The target was a DUF3237 family protein from Nitrososphaerota, possibly a single domain of it, and the starting design was a helical minibinder of 65 residues.

Target sequence: MGLGEKLFEEAGKITAFKVIKVHPFEGTTTEVTFRSDIRGIGRFPNGKNVASGTMTKYPHGIIDAAWQGTLTTEHGEEFMWWGHEKSGVLKDGKIRGLNIVTGFTNSENLSWMNKLIIVVELAASVYSDEFCATAYEWSIAAG

Starting design: MSPELRKAIEEAIEEREKKYGTSPYAVLVILDEASEEIAEQFGMSKEDAYKAVGEIIIERYPNRS

Predicted starting complex, target first:
């Protein structure tokens, strides 16, 4: 199927990082943390996100990242999520990529989110520790 | 590492820190670009330059808090 409804917009900031590995074939890996604000669209809630993960940049330019985080909604509900990102650096220093996210919540009001596959389109820059993103549903529950 | 190589690596990194800053995306790009420059300047293999520059990068970015 394809991208479906827009779920949210995100604006975030990298809050800490360190370089943990440098290898000529396996790439260079950083541990990273970030925080972001989530503006929900439709039924997706507003909230604040705190996340951590690793980013590995390969010598030929692709960035592979693994993320984990918790979205806390403006009503105090929590959605724990895990994501896998592929991104790259353009000639002008812009960074574009996709993060595929699934997660889990015990909230009755948000239980529909447990079945989502979320596709997050990342926009970042080598010149900044800030980023933004737009997220879409990839529905597998069309049955 | 020789003092000459170390100085060249530090200068290559510093030049690019001025251009890109020091975000995690910047540091990854800095490593790649500085390594290419050092490999050419010193006649090193790409792998050897990457390792040498990487040692200095790790020293410079142990943790940002």
């Amino acid at each position: 199927m394809g991208l479906g409804e827009k779920l949210f917009e995100e604006a975030g900031k990298i809050t800490a990082f360190k370089v943990i590995k440098v290898h000529p074939f396996e790439g260079t890996t950083t541990e990273v943390t970030f925080r972001s604000d989530i503006r929900g669209i439709g039924r997706f809630p507003n909230g604040k996100n705190v996340a951590s993960g690793t980013m590995t940049k390969y010598p030929h330019g692709i960035i592979d990242a693994a993320w984990q985080g918790t979205l806390t909604t403006e009503h105090g509900e929590e959605f724990m999520w895990w994501g896998h990102e592929k991104s790259g650096v353009l000639k002008d220093g812009k960074i574009r990529g996709l993060n595929i996210v699934t997660g889990f919540t015990n909230s009755e009001n948000l239980s529909w989110m447990n079945k989502l596959i979320i596709v997050v389109e990342l926009a970042a820059s080598v010149y900044s520790d800030e980023f933004c993103a737009t997220a879409y549903e990839w529905s597998i529950a069309a049955g | 590492m020789s003092p000459e190589l170390r100085k060249a690596i530090e200068e290559a990194i510093e030049e690019r820190e001025k251009k890109y800053g020091t975000s995690p995306y910047a540091v990854l790009v800095i490593l790649d670009e500085a390594s290419e420059e050092i490999a050419e300047q010193f006649g090193m293999s790409k792998e050897d330059a990457y390792k040498a520059v990487g040692e200095i990068i790790i020293e410079r970015y142990p943790n940002r808090s």

All structures and binding effects described here came from modelling, and experiments might show otherwise.

The binder's second helix lay across the target's strands. Its Pro24 rested on target Ile14, Phe17 and Met55, and its Tyr25 sat among target Ile14, Met55, Ile63, Ile95, Ala124 and Val126. Farther along, binder Leu28 and Leu31 met target Thr28, and binder Asp32 formed a salt bridge with target Lys57. The loop before this helix ran beside target residues 126 to 129, while the third helix covered much of the target segment from Phe17 to Phe25. Each step was compared with the parent, the best design up to that point.

## Step 1: A26F

Binder Ala26, in the second helix, only grazed target Val126. With phenylalanine there, predicted affinity was lower. The ring added no real contact, while binder Tyr20 lost its packing on target Val126 and binder Val29 lost target Val89. The extra bulk probably unsettled neighboring residues.

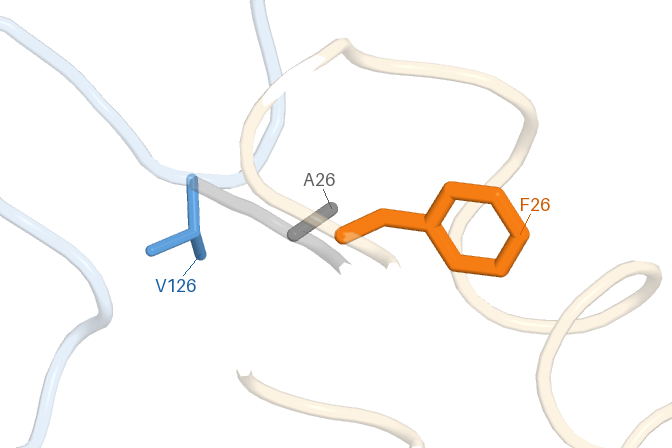
The A26F mutation beside target Val126, with the old side chain in gray, the new one in orange and target residues in blue. Only one of the repeated predictions is pictured each time, with dashes for its possible hydrogen bonds; the description keeps to bonds found in a majority of the models.

## Step 2: K19R

Lys19, in the binder's first helix, made marginal contact with target Tyr127. Arginine was predicted to be tolerated, leaving binding about the same, and the parent was kept. The new side chain was just as peripheral, so exchanging one long cation for another presumably mattered little.

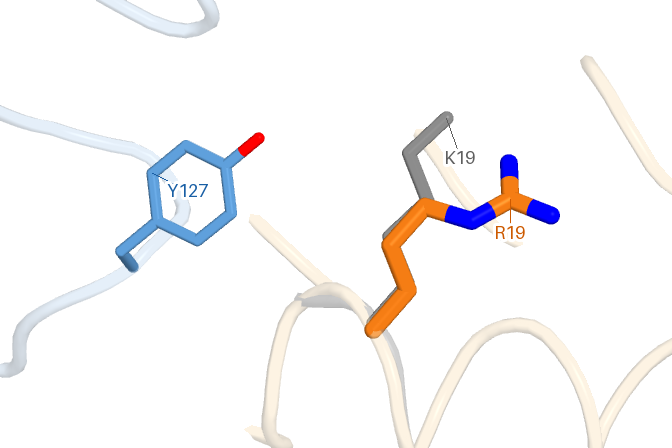
Binder mutation K19R near target Tyr127.

## Step 3: L28A/D32S

In the second helix, binder Leu28 packed against target Thr28 and Lys57, and binder Asp32 paired with the same lysine. Computed binding went down when both were shortened. Ala28 retained only Lys57, and Ser32 had no lasting partner. Binder Val29 also left target Val89, although binder Tyr61 gained packing on target Val19. Reduced packing and the missing salt bridge could each have contributed.

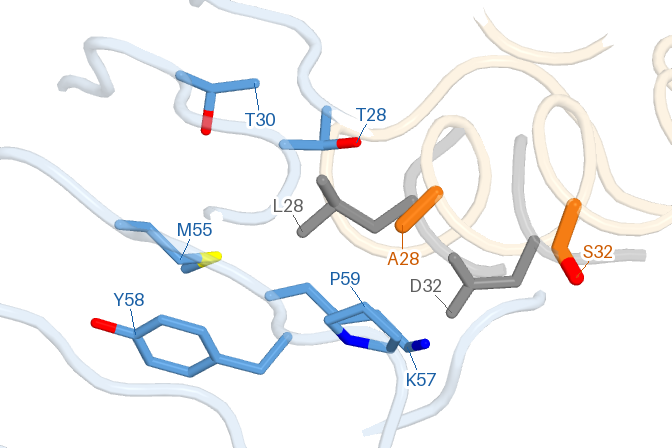
L28A/D32S with target Thr28, Thr30, Met55, Lys57, Tyr58 and Pro59.

## Step 4: S23T/P62A

Binder Ser23, just before the second helix, hydrogen-bonded to the backbone of target Val126 and lay against target Asp129. Binder Pro62, in the third helix, brushed target Lys18. The pair was predicted to stabilize the complex, and this design became the parent.

Thr23 kept the serine's interactions and added packing on target Ser128. Ala62 lightly touched target Lys18 and Val19, and binder Tyr61 now packed on Val19. Threonine's extra methyl group may have improved the fit, or removing proline may have let the helix end settle, but the two effects could not be separated.

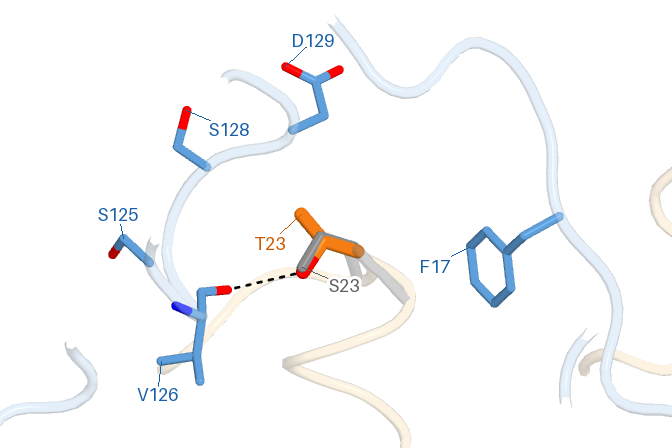
S23T with target Phe17, Ser125, Val126, Ser128 and Asp129.

## Step 5: A26F

In the new parent, binder Ala26 still made only slight contact with target Val126. This time phenylalanine was predicted to be severely damaging. No reliable binding pose emerged, so contacts could not be assigned. Together with step 1, this suggested that a large ring fits poorly here, however little the alanine seemed to contribute.

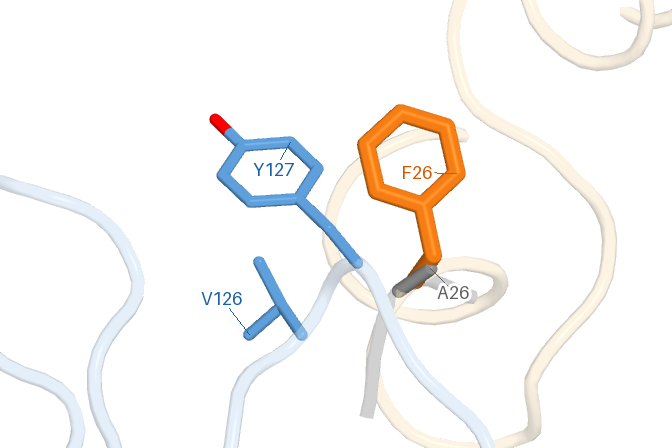
A26F near target Val126 and Tyr127.

## Step 6: D32S

The salt bridge between binder Asp32 and target Lys57 was now the only interaction directly altered. Predicted affinity was much lower. Ser32 made no stable contact with the target, and new packing of binder Ala26 on target Val126 did not compensate. Short and uncharged, serine apparently could not replace a carboxylate facing the lysine.

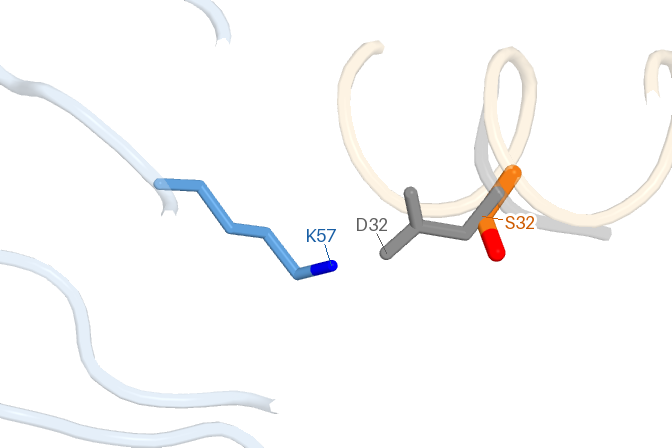
D32S opposite target Lys57.

## Step 7: Y50F/Y61L

Both tyrosines belonged to the binder's third helix. Tyr50 packed on target Val22, His23 and Pro24 and hydrogen-bonded to target Thr28. Tyr61 packed on target Phe17 and Val19, with a main-chain hydrogen bond to the latter. The double mutation was computed to be unfavorable.

Phe50, lacking the hydroxyl, lost its hydrogen bond and kept only target Pro24. Leu61 preserved the packing but not the main-chain bond. Binder Ile57 and Arg64 also lost packing on target Val19 and Phe17, respectively. The helix seemed to have loosened, though neither mutation could be blamed individually.

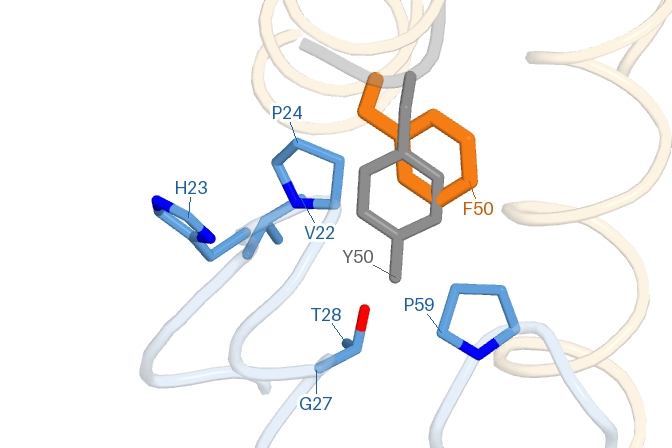
Y50F with target Val22, His23, Pro24, Gly27, Thr28 and Pro59.

## Step 8: D32Q

Binder Asp32, the partner of target Lys57, was changed to glutamine. Computed binding went down. Gln32 scarcely reached the lysine, although binder Arg64 formed a main-chain hydrogen bond with target Phe17. Since a longer neutral side chain also fell short, the negative charge was probably what mattered.

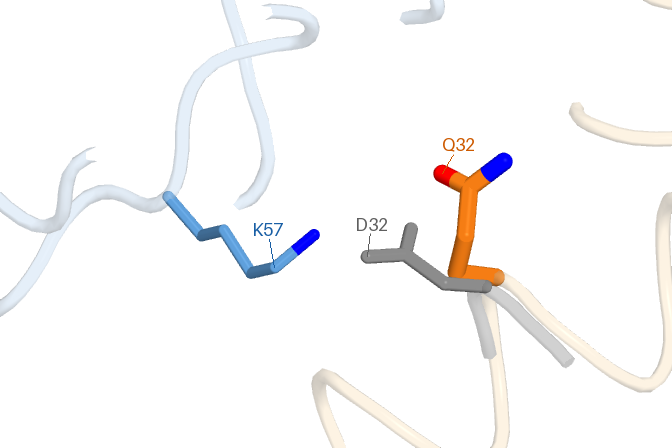
D32Q and target Lys57.

## Step 9: T23F

Binder Thr23 hydrogen-bonded to the backbone of target Val126 and packed on target Ser128 and Asp129. Phenylalanine was predicted to destabilize the complex. Its ring extended the packing to target Tyr127, but the hydrogen bond disappeared. Binder Ala26 gained target Val126, while binder Ile58 lost target Val19. A small hydroxyl-bearing residue likely suited this loop better, and such residues are also good at capping the start of a helix.

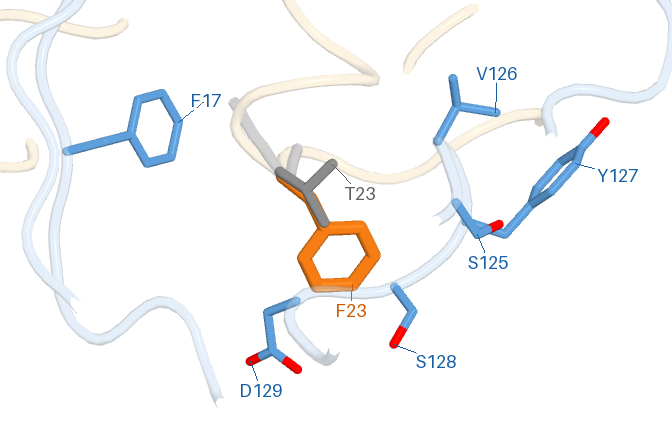
T23F with target Phe17 and the stretch from Ser125 to Asp129.

## Step 10: L31E

Binder Leu31, in the second helix, packed against target Val22 and Thr28. With glutamate in its place, predicted affinity was far lower. Glu31 hydrogen-bonded to Thr28 but gave up both packing contacts. One hydrogen bond was probably poor repayment for lost nonpolar contact and for stripping water from a charged group.

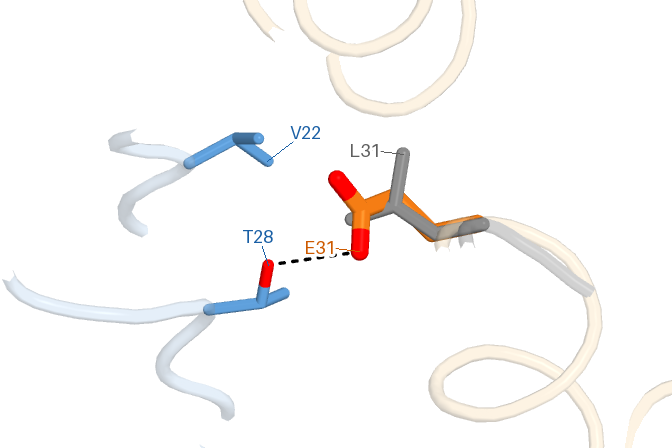
L31E beside target Val22 and Thr28.

## Step 11: Y25M/G54I

Binder Tyr25 occupied the hydrophobic site formed by target Ile14, Met55, Ile63, Ile95, Ala124 and Val126. Binder Gly54, in the third helix, just touched target Val22. The combination was computed to be highly unfavorable, and the variant could not be placed on the target with confidence. Methionine may have filled the site poorly, isoleucine may have crowded Val22, or both.

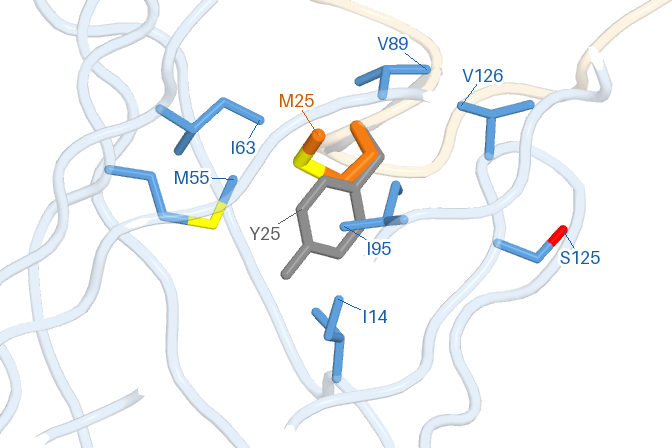
Y25M, with the variant laid onto the parent's pose, among target Ile14, Met55, Ile63, Val89, Ile95, Ser125 and Val126.

## Step 12: E47L

Glu47, in the binder's third helix, lay against Pro24 and Phe25 of a target loop. Leucine was predicted to be damaging. It packed on the same two residues, and the contacts offered no explanation for the decline.

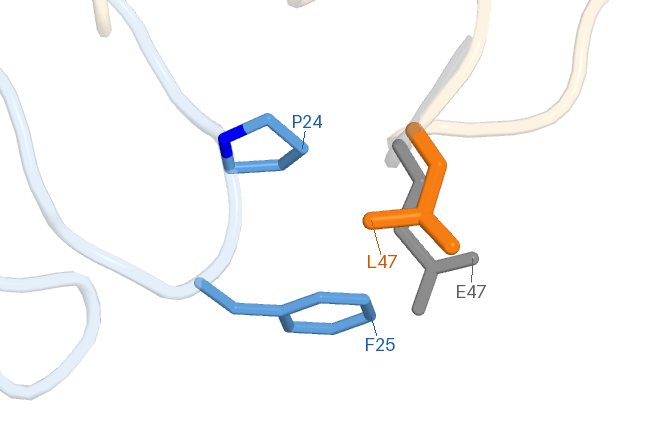
E47L against target Pro24 and Phe25.

## Step 13: L28F

Binder Leu28 contacted target Thr28 and Lys57. Phenylalanine at this position was predicted to be advantageous and was carried forward into the new parent. Phe28 kept both contacts and added target Thr30, Met55 and Ile63, while binder Pro24 also gained Thr30. The ring appeared to cover strand surface beyond the reach of leucine, adjoining the site held by binder Tyr25.

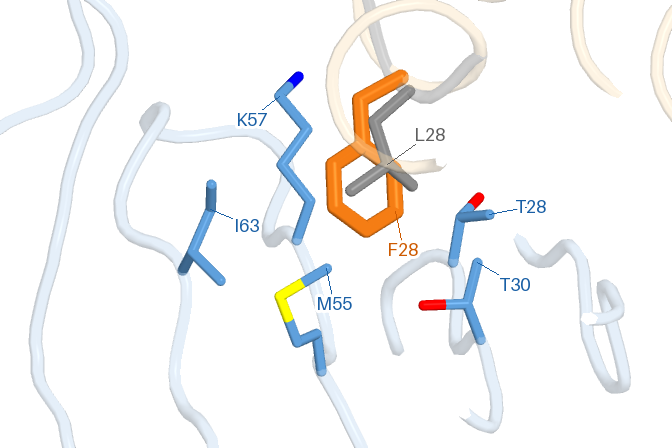
L28F with target Thr28, Thr30, Met55, Lys57 and Ile63.

## Step 14: Y61Q

Binder Tyr61 packed on target Phe17 and Val19 and shared a main-chain hydrogen bond with Val19. Computed binding went up with glutamine, and the variant became the parent.

Gln61 packed on target Lys18 and Val19 and hydrogen-bonded to the Val19 backbone. The binder's loop also rearranged: Thr22 met target Phe17, and Gly21 formed a main-chain bond with target Val126 as Thr23 lost its own bond there. Binder Ile57 left target Val19. Glutamine's amide may suit an exposed strand backbone in a way that leucine, tried in step 7, cannot, though the loop's new contacts could also account for the gain.

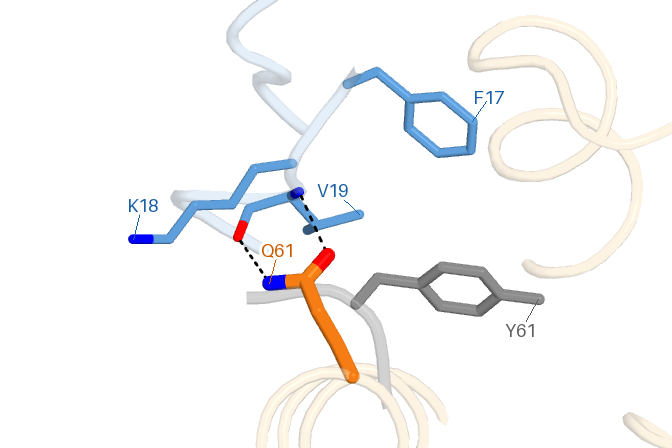
Y61Q alongside target Phe17, Lys18 and Val19.

## Step 15: A26E/F28L

Binder Ala26 grazed target Val126, while binder Phe28 spanned target Thr28, Thr30, Met55, Lys57 and Ile63. The two mutations were predicted to destabilize the complex greatly.

Glu26 hardly touched Val126, and Leu28 gave up Thr30, Met55 and Ile63 while picking up target Phe17. Binder Tyr20 and Gly21 lost Val126 and binder Thr22 lost Phe17, although binder Thr23 regained its hydrogen bond and, with binder Pro24, added loop contacts. Reversing step 13 probably explained part of the decline, and a charge beside Val126 may have added to it.

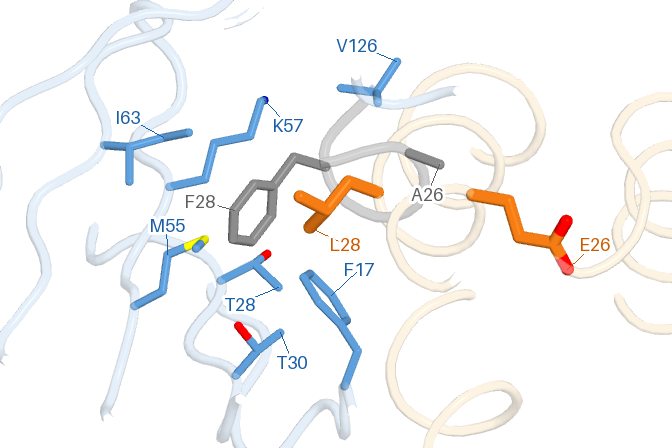
A26E/F28L with target Phe17, Thr28, Thr30, Met55, Lys57, Ile63 and Val126.

## Step 16: Y20H/D32G

Binder Tyr20 packed on target Val126 and Tyr127, and binder Asp32 paired with target Lys57. Predicted affinity was much lower for this variant. His20 kept only Val126, and Gly32 made no steady contact. Binder Gly21, Thr22 and Pro24 lost their recently gained interactions, whereas binder Thr23 recovered its hydrogen bond and binder Val27 met target Val19. The missing salt bridge was a likely cause, given steps 6 and 8, but histidine's share was not isolated.

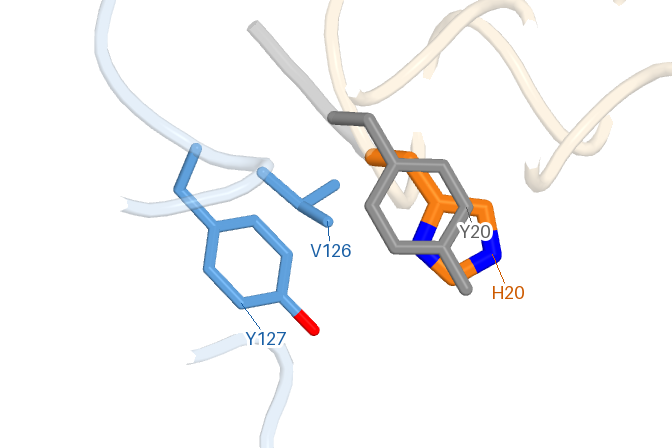
Y20H beside target Val126 and Tyr127.

## The final design

The best design was that of step 14, carrying S23T/L28F/Y61Q/P62A. Its predicted binding was far better than that of the starting design, and its interface was modelled with confidence.

Final sequence: MSPELRKAIEEAIEEREKKYGTTPYAVFVILDEASEEIAEQFGMSKEDAYKAVGEIIIERQANRS

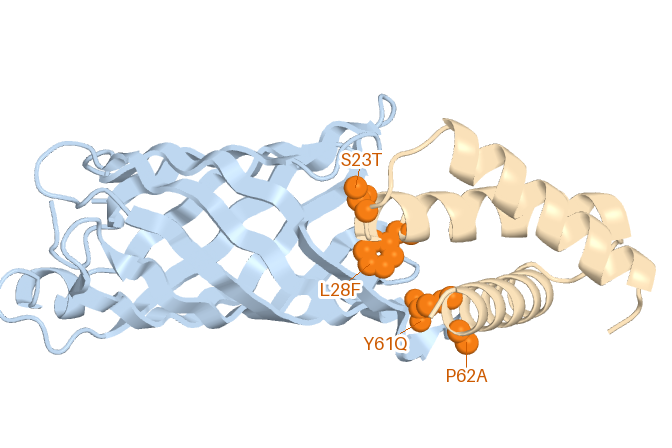
The whole final complex, with the target in pale blue, the binder in pale orange and side chains that differ from the start as orange spheres.

The predictions favored a nonpolar core on the target's strands: binder Pro24 and Tyr25 over target Ile14 and Met55, an aromatic ring at position 28 reaching target Thr30, Met55 and Ile63, and leucine at 31 against target Val22 and Thr28. Beside this core, they favored aspartate at 32 facing target Lys57. At the edges, they preferred a small hydroxyl-bearing residue at 23, glutamine at 61 against the backbone of target Val19, and glutamate over leucine at 47. Binder tyrosines 20, 25 and 50 made extensive or specific contacts, but were only replaced alongside other mutations, so the case for them was less direct. The predictions argued against a bulky ring at 23 or 26, a negative charge at 31 and loss of the charge at 32.